# Editing a minibinder against a DUF6129 protein

The target is a DUF6129 domain-containing protein from Alphaproteobacteria, and the sequence may cover just one domain of it.

Target sequence: MSDAAAFDLHRVDTPLIDDPLIDAVMARITADGVGEGAVMGLRKAWPDIHFTYCLDDDIWALEPYREARGFNIYLVTGRYHCLSFTGDIGDATGLVIASLDDGGGA

Its binding site spans a strand surface (H50, T52, C54, V96), loops bearing the hydrophobic W60, L83 and F85, and helices carrying R43 and the acidic pair D57 and D58. The binder is a 71-residue, three-helix minibinder.

Starting sequence: PITRDDFALLVLLIENFEREFVRSGGDVAAGERFLSRKRRKVEEAARAFPARRPEVERAYDRLRRRVEEAQ

Folding the sequences together gives this model.
Amino acid sequence: MSDAAAFDLHRVDTPLIDDPLIDAVMARITADGVGEGAVMGLRKAWPDIHFTYCLDDDIWALEPYREARGFNIYLVTGRYHCLSFTGDIGDATGLVIASLDDGGGA
Amino acid sequence: PITRDDFALLVLLIENFEREFVRSGGDVAAGERFLSRKRRKVEEAARAFPARRPEVERAYDRLRRRVEEAQ
Repeated sequence: MSDAAAFDLHRVDTPLIDDPLIDAVMARITADGVGEGAVMGLRKAWPDIHFTYCLDDDIWALEPYREARGFNIYLVTGRYHCLSFTGDIGDATGLVIASLDDGGGA
Repeated sequence: PITRDDFALLVLLIENFEREFVRSGGDVAAGERFLSRKRRKVEEAARAFPARRPEVERAYDRLRRRVEEAQ
């Protein structure tokens, strides 16, 4: 998709992820607990958003987008097999929930 | 069960760790812990997505070699 229509969609698209959505996600994790089980619930609640889970120790030298008690949130962008961390919420397609304990993950 | 998103994150984590391992001068103990934590996940991911098995295995093996070379 490299025509003018693709350009126009990029200019006017409502972001898939915004700060109010991340607030709701964080509140749900806080209520349900940090872990792979919570990520399954998130995927059901927001099926268009990519949610994944890892240990925060697996992510080096990156600043989290949000910090919470017991976990951090990182933004990722990408389609298909080209996933990257991003600092730009406007480009984000997914959230990585990163546990601050050693309780499993990717 | 491991999802396509889980697979993509696993590859990203390994590649990011390798990049930072090289940039930071190679903390061997941290590298060994990371490899140990991810070994089973890589095997599971490769089994779940056979067409992408070389991708995840190459990423893991490349990091392993860097950690070994740093010893």

Each step edits the best design so far, called the incumbent. All structures and outcomes here come from computation, and none was measured in an experiment.

## L9S + L12V + K41H + R52H

Binder L9 rests on target T52, V96 and A106, and L12 on target L83, S84 and F85. K41 meets target A106, and R52 target H81. Is this variant predicted to hold on more tightly?

Seemingly not; its grip loosens greatly. S9 hydrogen-bonds to target H50 and T52 but leaves V96 and A106. V12 keeps its partners, while neither histidine makes lasting contact. Lost hydrophobic packing is a plausible cost, though no single edit can be blamed.

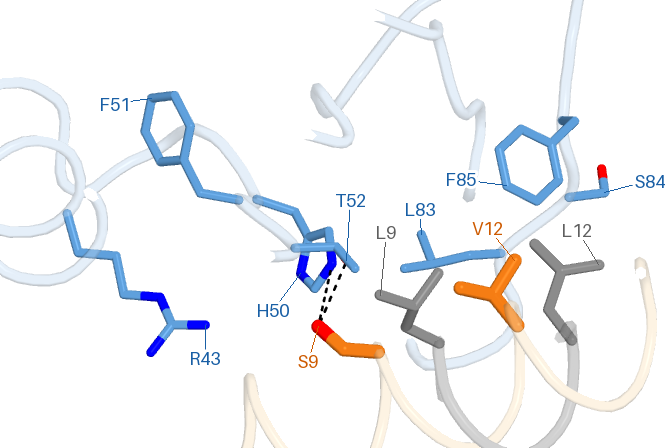
L9S and L12V near target H50, T52, L83 and F85, with old side chains gray, new ones orange and target residues blue. These views use one predicted model apiece and draw its polar contacts as dashes; the text follows the consensus of the predictions, so the two can differ.

## L9P + N16A + K38F + E55F

Besides L9, this changes N16, which lies against target F85, and E55, which grazes target H81. It also replaces K38, which forms a salt bridge with target D58 and a hydrogen bond to the A106 backbone. Is predicted binding worse or better?

Far worse, and the binder cannot be placed reliably. Proline may disrupt the first helix, but there are no trustworthy contacts to confirm a cause.

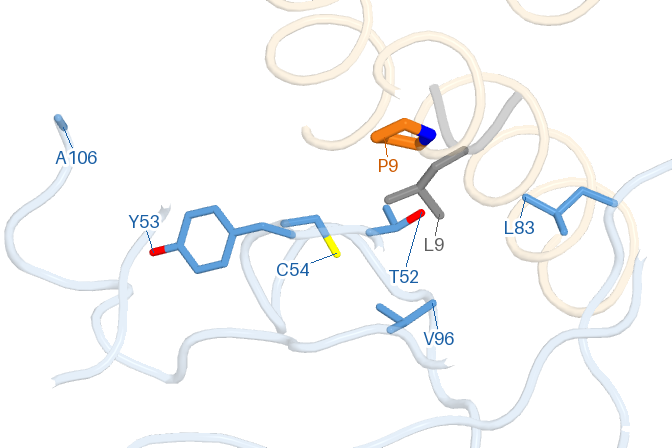
L9P beside target T52, V96 and A106.

## T3Q + L10N + F17Y + R23F

Binder F17 sits against target W60, while T3, L10 and R23 only brush target R43, A106 and A61, respectively. With these edits, would modelled binding get stronger?

No, it would weaken sharply. Y17 still meets W60, and the other new residues find no steady partner. The contacts explain little; perhaps polar N10 unsettles the binder's own fold.

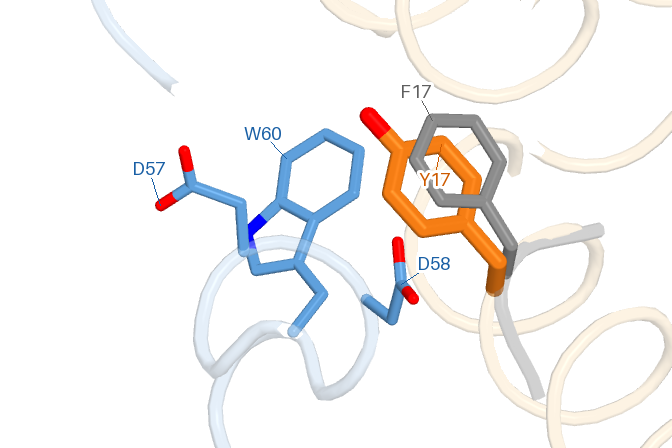
F17Y with target D57, D58 and W60.

## D6E

Binder D6 forms a salt bridge with target R43. Is the longer acid expected to hold the target more tightly?

Seemingly not; the grip stays similar. E6 preserves the bridge but approaches the like charge of target E36, while binder D5 trades its hydrogen bond to target H50 for a bridge to R79. Either acid appears to serve.

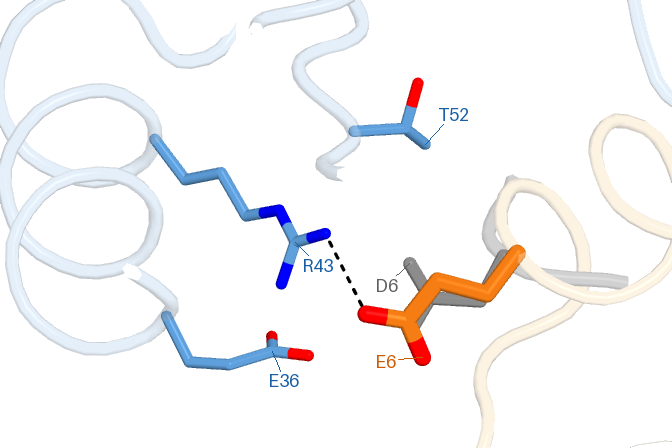
D6E with target E36 and R43.

## K38W

Binder K38, the partner of target D58 and A106, now changes alone. Is computed binding worse or better with tryptophan?

Much worse. W38 lies against target C54 and D58 and hydrogen-bonds to D58, but the salt bridge and the A106 contacts disappear. A bulky ring probably suits this acidic spot less than a slender polar chain does.

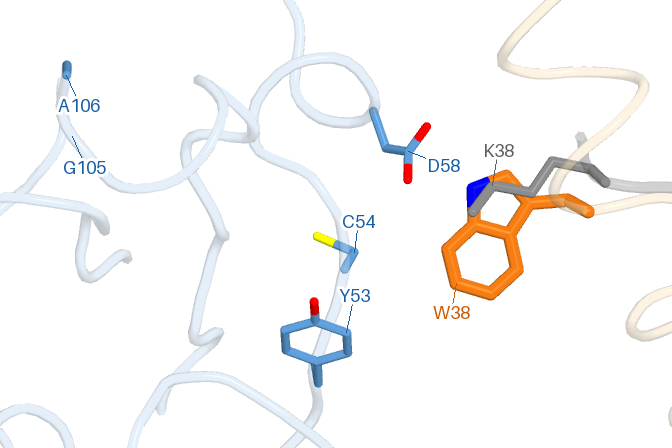
K38W near target C54, D58 and A106.

## L9W

Binder L9 covers target T52, V96 and A106. If it became tryptophan, would predicted binding strengthen?

No, it would fall a long way. W9 reaches target H50, V76 and L83 as well as T52 and V96, yet binder D5 loses its hydrogen bond to H50, L12 leaves target F85, and R52 leaves target H81. The ring may be wedging its neighbours out of place.

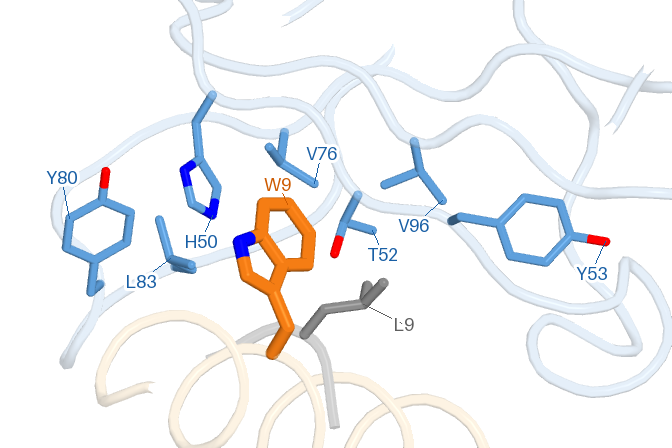
L9W among target H50, T52, V76, L83 and V96.

## L12W

Binder L12 lies along target L83, S84 and F85. Does tryptophan here tighten the modelled hold?

Seemingly not; it stays about the same. W12 touches target L62, L83 and F85, and binder L9 gains contact with F85 as N16 loses it. This position apparently has room for bulk without profiting from it.

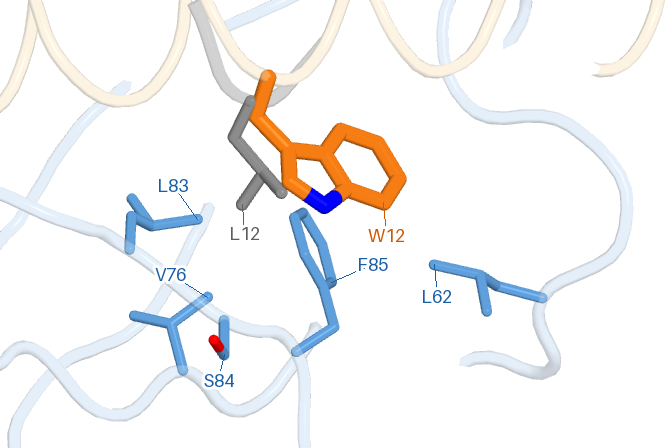
L12W beside target L62, L83 and F85.

## L9I

Isoleucine matches the size of binder L9, which sits on target T52, V96 and A106. Is predicted binding worse or better?

Worse, though less severely than with tryptophan. I9 keeps target T52 and V96 and exchanges A106 for V76 and L83, while binder R52 loses target H81. Shape seems to matter: isoleucine branches closer to the backbone and is less comfortable in a helix.

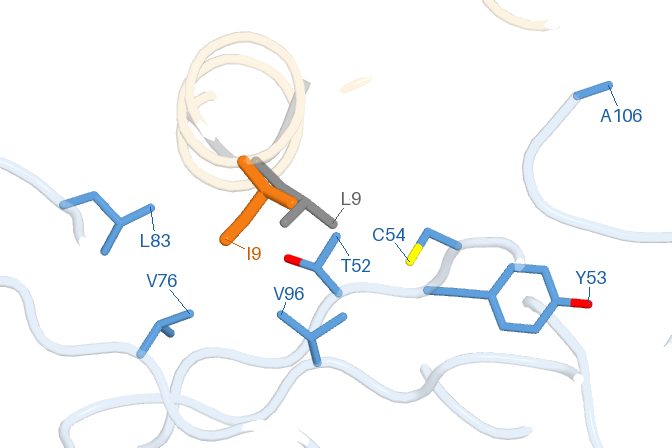
L9I with target T52, V76, L83 and V96.

## D5S + R23L + F34W + K41N

Binder D5 hydrogen-bonds to target H50, R23 skims target A61, and F34 and K41 lean on target D58 and A106, respectively. Would these replacements strengthen computed binding?

No, it would weaken greatly. S5 and W34 make only glancing contacts, and L23 and N41 none that persist. Several small losses may be adding up.

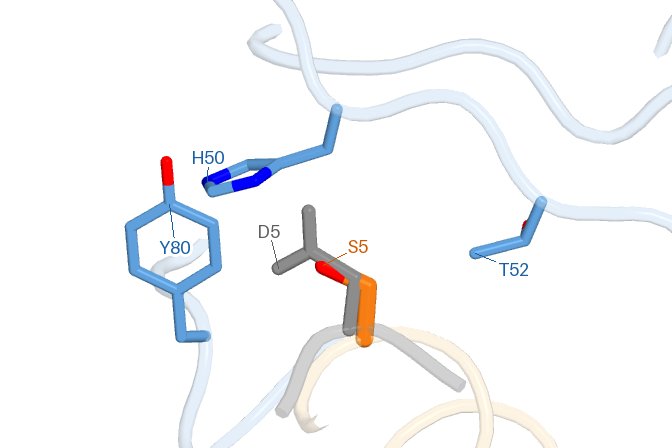
D5S near target H50, T52 and Y80.

## A8G + F17Y + S24H + R37E

Binder A8 touches target L83, F17 rests on target W60, S24 grazes that same ring, and R37 pairs with target D58. Is this variant predicted to grip more tightly?

Seemingly not; it is far looser. Y17 and H24 both meet W60, but G8 hardly reaches L83, and E37 puts a negative charge beside D58. Repulsion is a likely contributor, and glycine may also destabilize the helix.

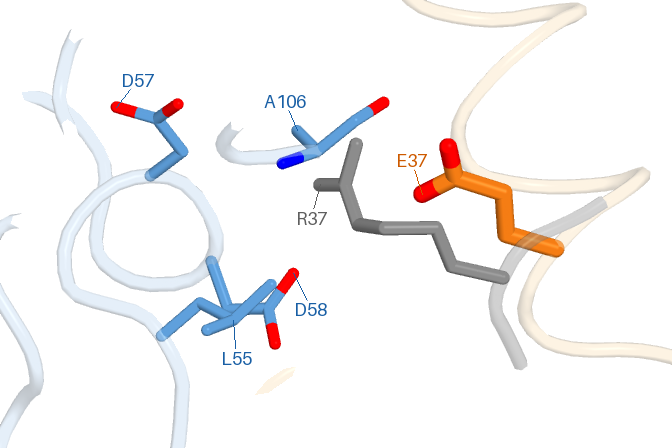
R37E with target L55, D57 and D58.

## E20T

Binder E20 lies against target W60 and A61. Is modelled binding worse or better with threonine?

Neither; it is essentially unchanged. T20 keeps W60 and gives up A61, suggesting that neither the charge nor the A61 contact matters much.

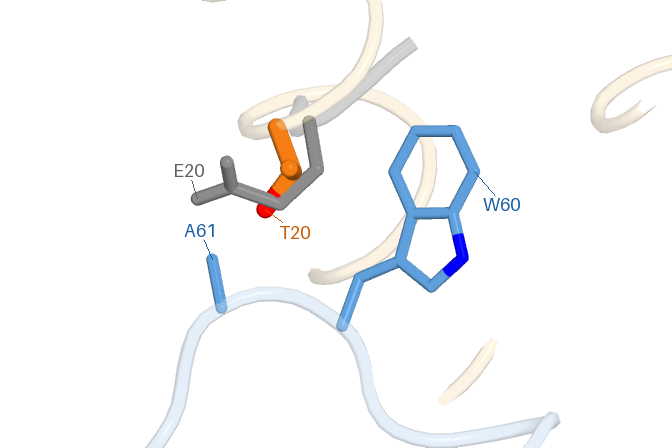
E20T beside target W60 and A61.

## L9Y + L12V + K38M + R52F

Binder L9 and L12 cover the patch around target V96 and F85, K38 pairs with target D58, and R52 touches target H81. Would these edits strengthen predicted binding?

No, it would drop steeply, and no dependable arrangement of the complex emerges. Crowding at binder position 9 would fit the L9W result, but the cause is unresolved.

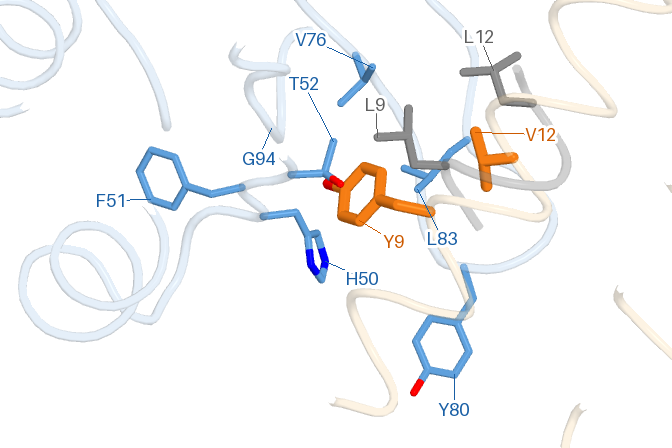
L9Y and L12V near target H50, T52, V76 and L83.

## A30R

Binder A30, on the second helix, touches target W60. Is the arginine variant expected to hold on more tightly?

Seemingly yes. R30 still lies against W60 and adds a salt bridge to target D57 and a hydrogen bond to its backbone. Binder F21 and D27 also settle onto W60, and R37 onto target L55. Arginine probably suits this spot because its long stem can cover the ring while its charged tip reaches the acid. A30R is carried forward in the new incumbent.

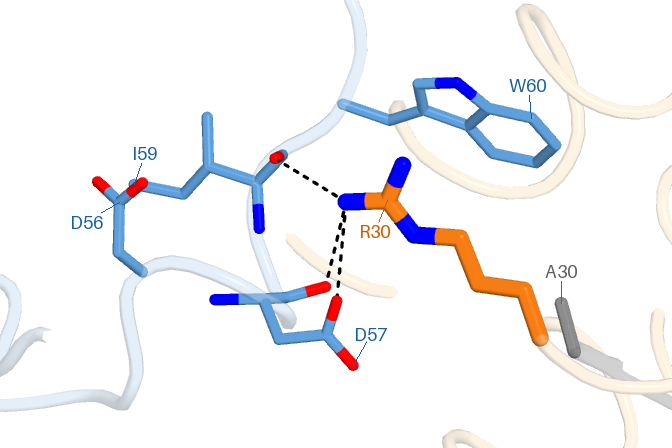
A30R with target D57 and W60.

## E20A

In this incumbent, E20 still meets target W60 and A61. Is computed binding worse or better with alanine?

Neither; it is about level, so E20 stays. A20 retains W60, which binder S24 now touches too. As with threonine, the acid looks dispensable.

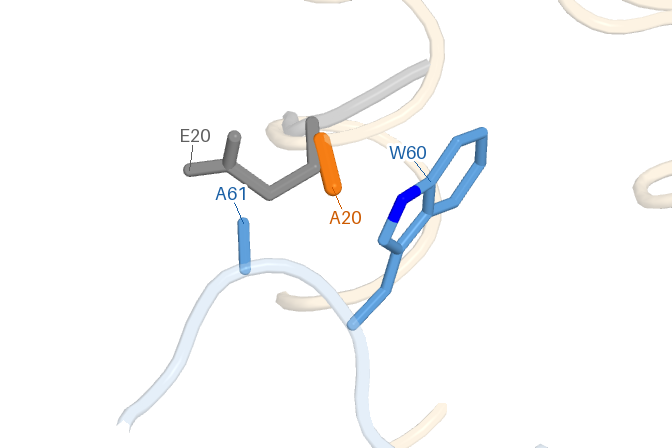
E20A next to target W60 and A61.

## D5N + A8I + L12K + R30S

Binder D5 rests on target H50, A8 on target Y80 and L83, and L12 on target L83 through F85, while R30 engages target D57 and W60. Would changing them strengthen modelled binding?

No, it would weaken drastically, leaving the binder's placement uncertain. Serine cannot reproduce arginine's salt bridge, and lysine brings charge to a hydrophobic patch. Either could contribute.

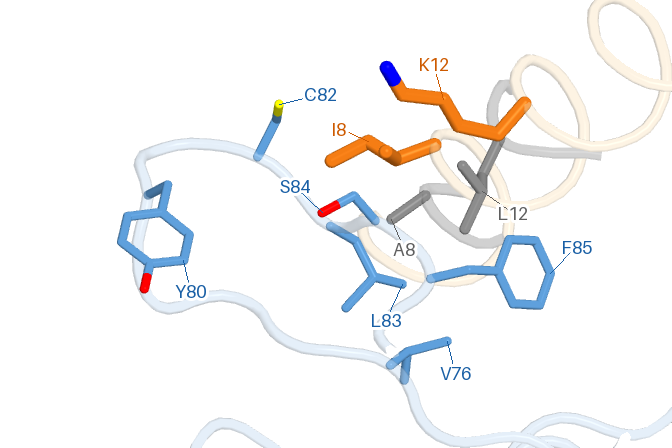
L12K and A8I near target Y80, L83 and F85.

## D5R

Binder D5 sits against target H50. Does reversing its charge tighten the predicted grip?

Seemingly not; it loosens greatly. R5 touches and hydrogen-bonds to H50, but binder A8 and R52 both lose contact with target Y80. The long, positive side chain may disturb how that loop sits against the binder.

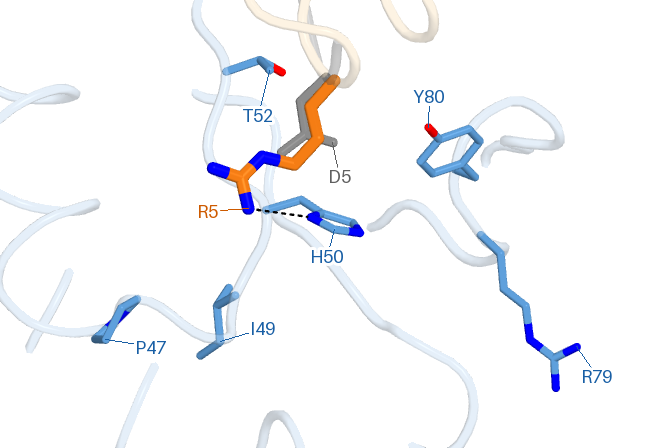
D5R with target H50, R79 and Y80.

## T3L + D6E + A8N + K38Q

Binder T3 grazes target R43, and D6 forms a salt bridge with it. A8 rests on target Y80 and L83, and K38 pairs with target D58. Is predicted binding worse or better?

Better, and all four edits join the incumbent. L3 lies against R43, and E6 keeps the bridge despite nearby target E36. N8 hydrogen-bonds to the Y80 backbone and touches target H81 and L83, while Q38 hydrogen-bonds to D58. D6E alone was neutral earlier, which hints that the gain comes from the other edits, but their shares cannot be separated.

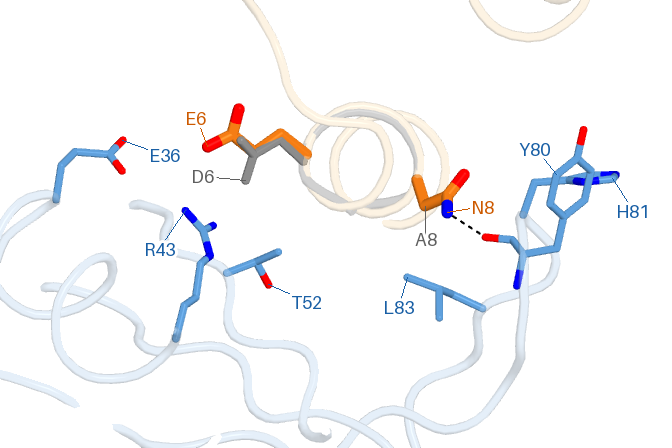
A8N and D6E with target E36, R43, Y80, H81 and L83.

## What this target wants

The best design overall carries T3L + D6E + A8N + A30R + K38Q. It is predicted to bind far better than the start, with a confidently modelled interface.

Final sequence: PILRDEFNLLVLLIENFEREFVRSGGDVARGERFLSRQRRKVEEAARAFPARRPEVERAYDRLRRRVEEAQ

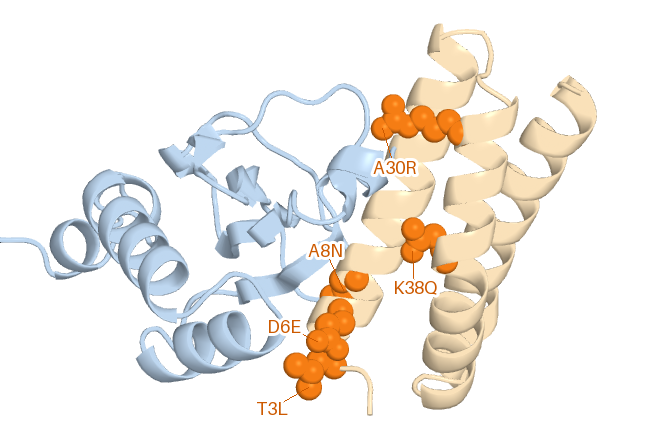
The final complex, with the target pale blue, the binder pale orange and side chains that differ from the start as orange spheres.

Along the binder's first helix, the predictions favor leucine at position 9 over target T52 and V96, and a sizeable hydrophobic residue at 12 over target L83 and F85. Polar contacts border these: D5 at target H50, either acid at 6 for target R43, and possibly N8 at the target's Y80 backbone. Binder F17 and F21 cover target W60, while nearby position 20 tolerates smaller side chains.

Facing target D57 and D58, the predictions favor slender positive or hydrogen-bonding side chains. R30 has the clearest support, joined by R37 and by lysine or glutamine at 38. They argue against bulky rings at binder positions 9 and 38, isoleucine at 9 and arginine at 5. Less certainly, since these edits came in groups, they also discourage an acid at 37, a charge at 12, and proline or glycine within the first helix.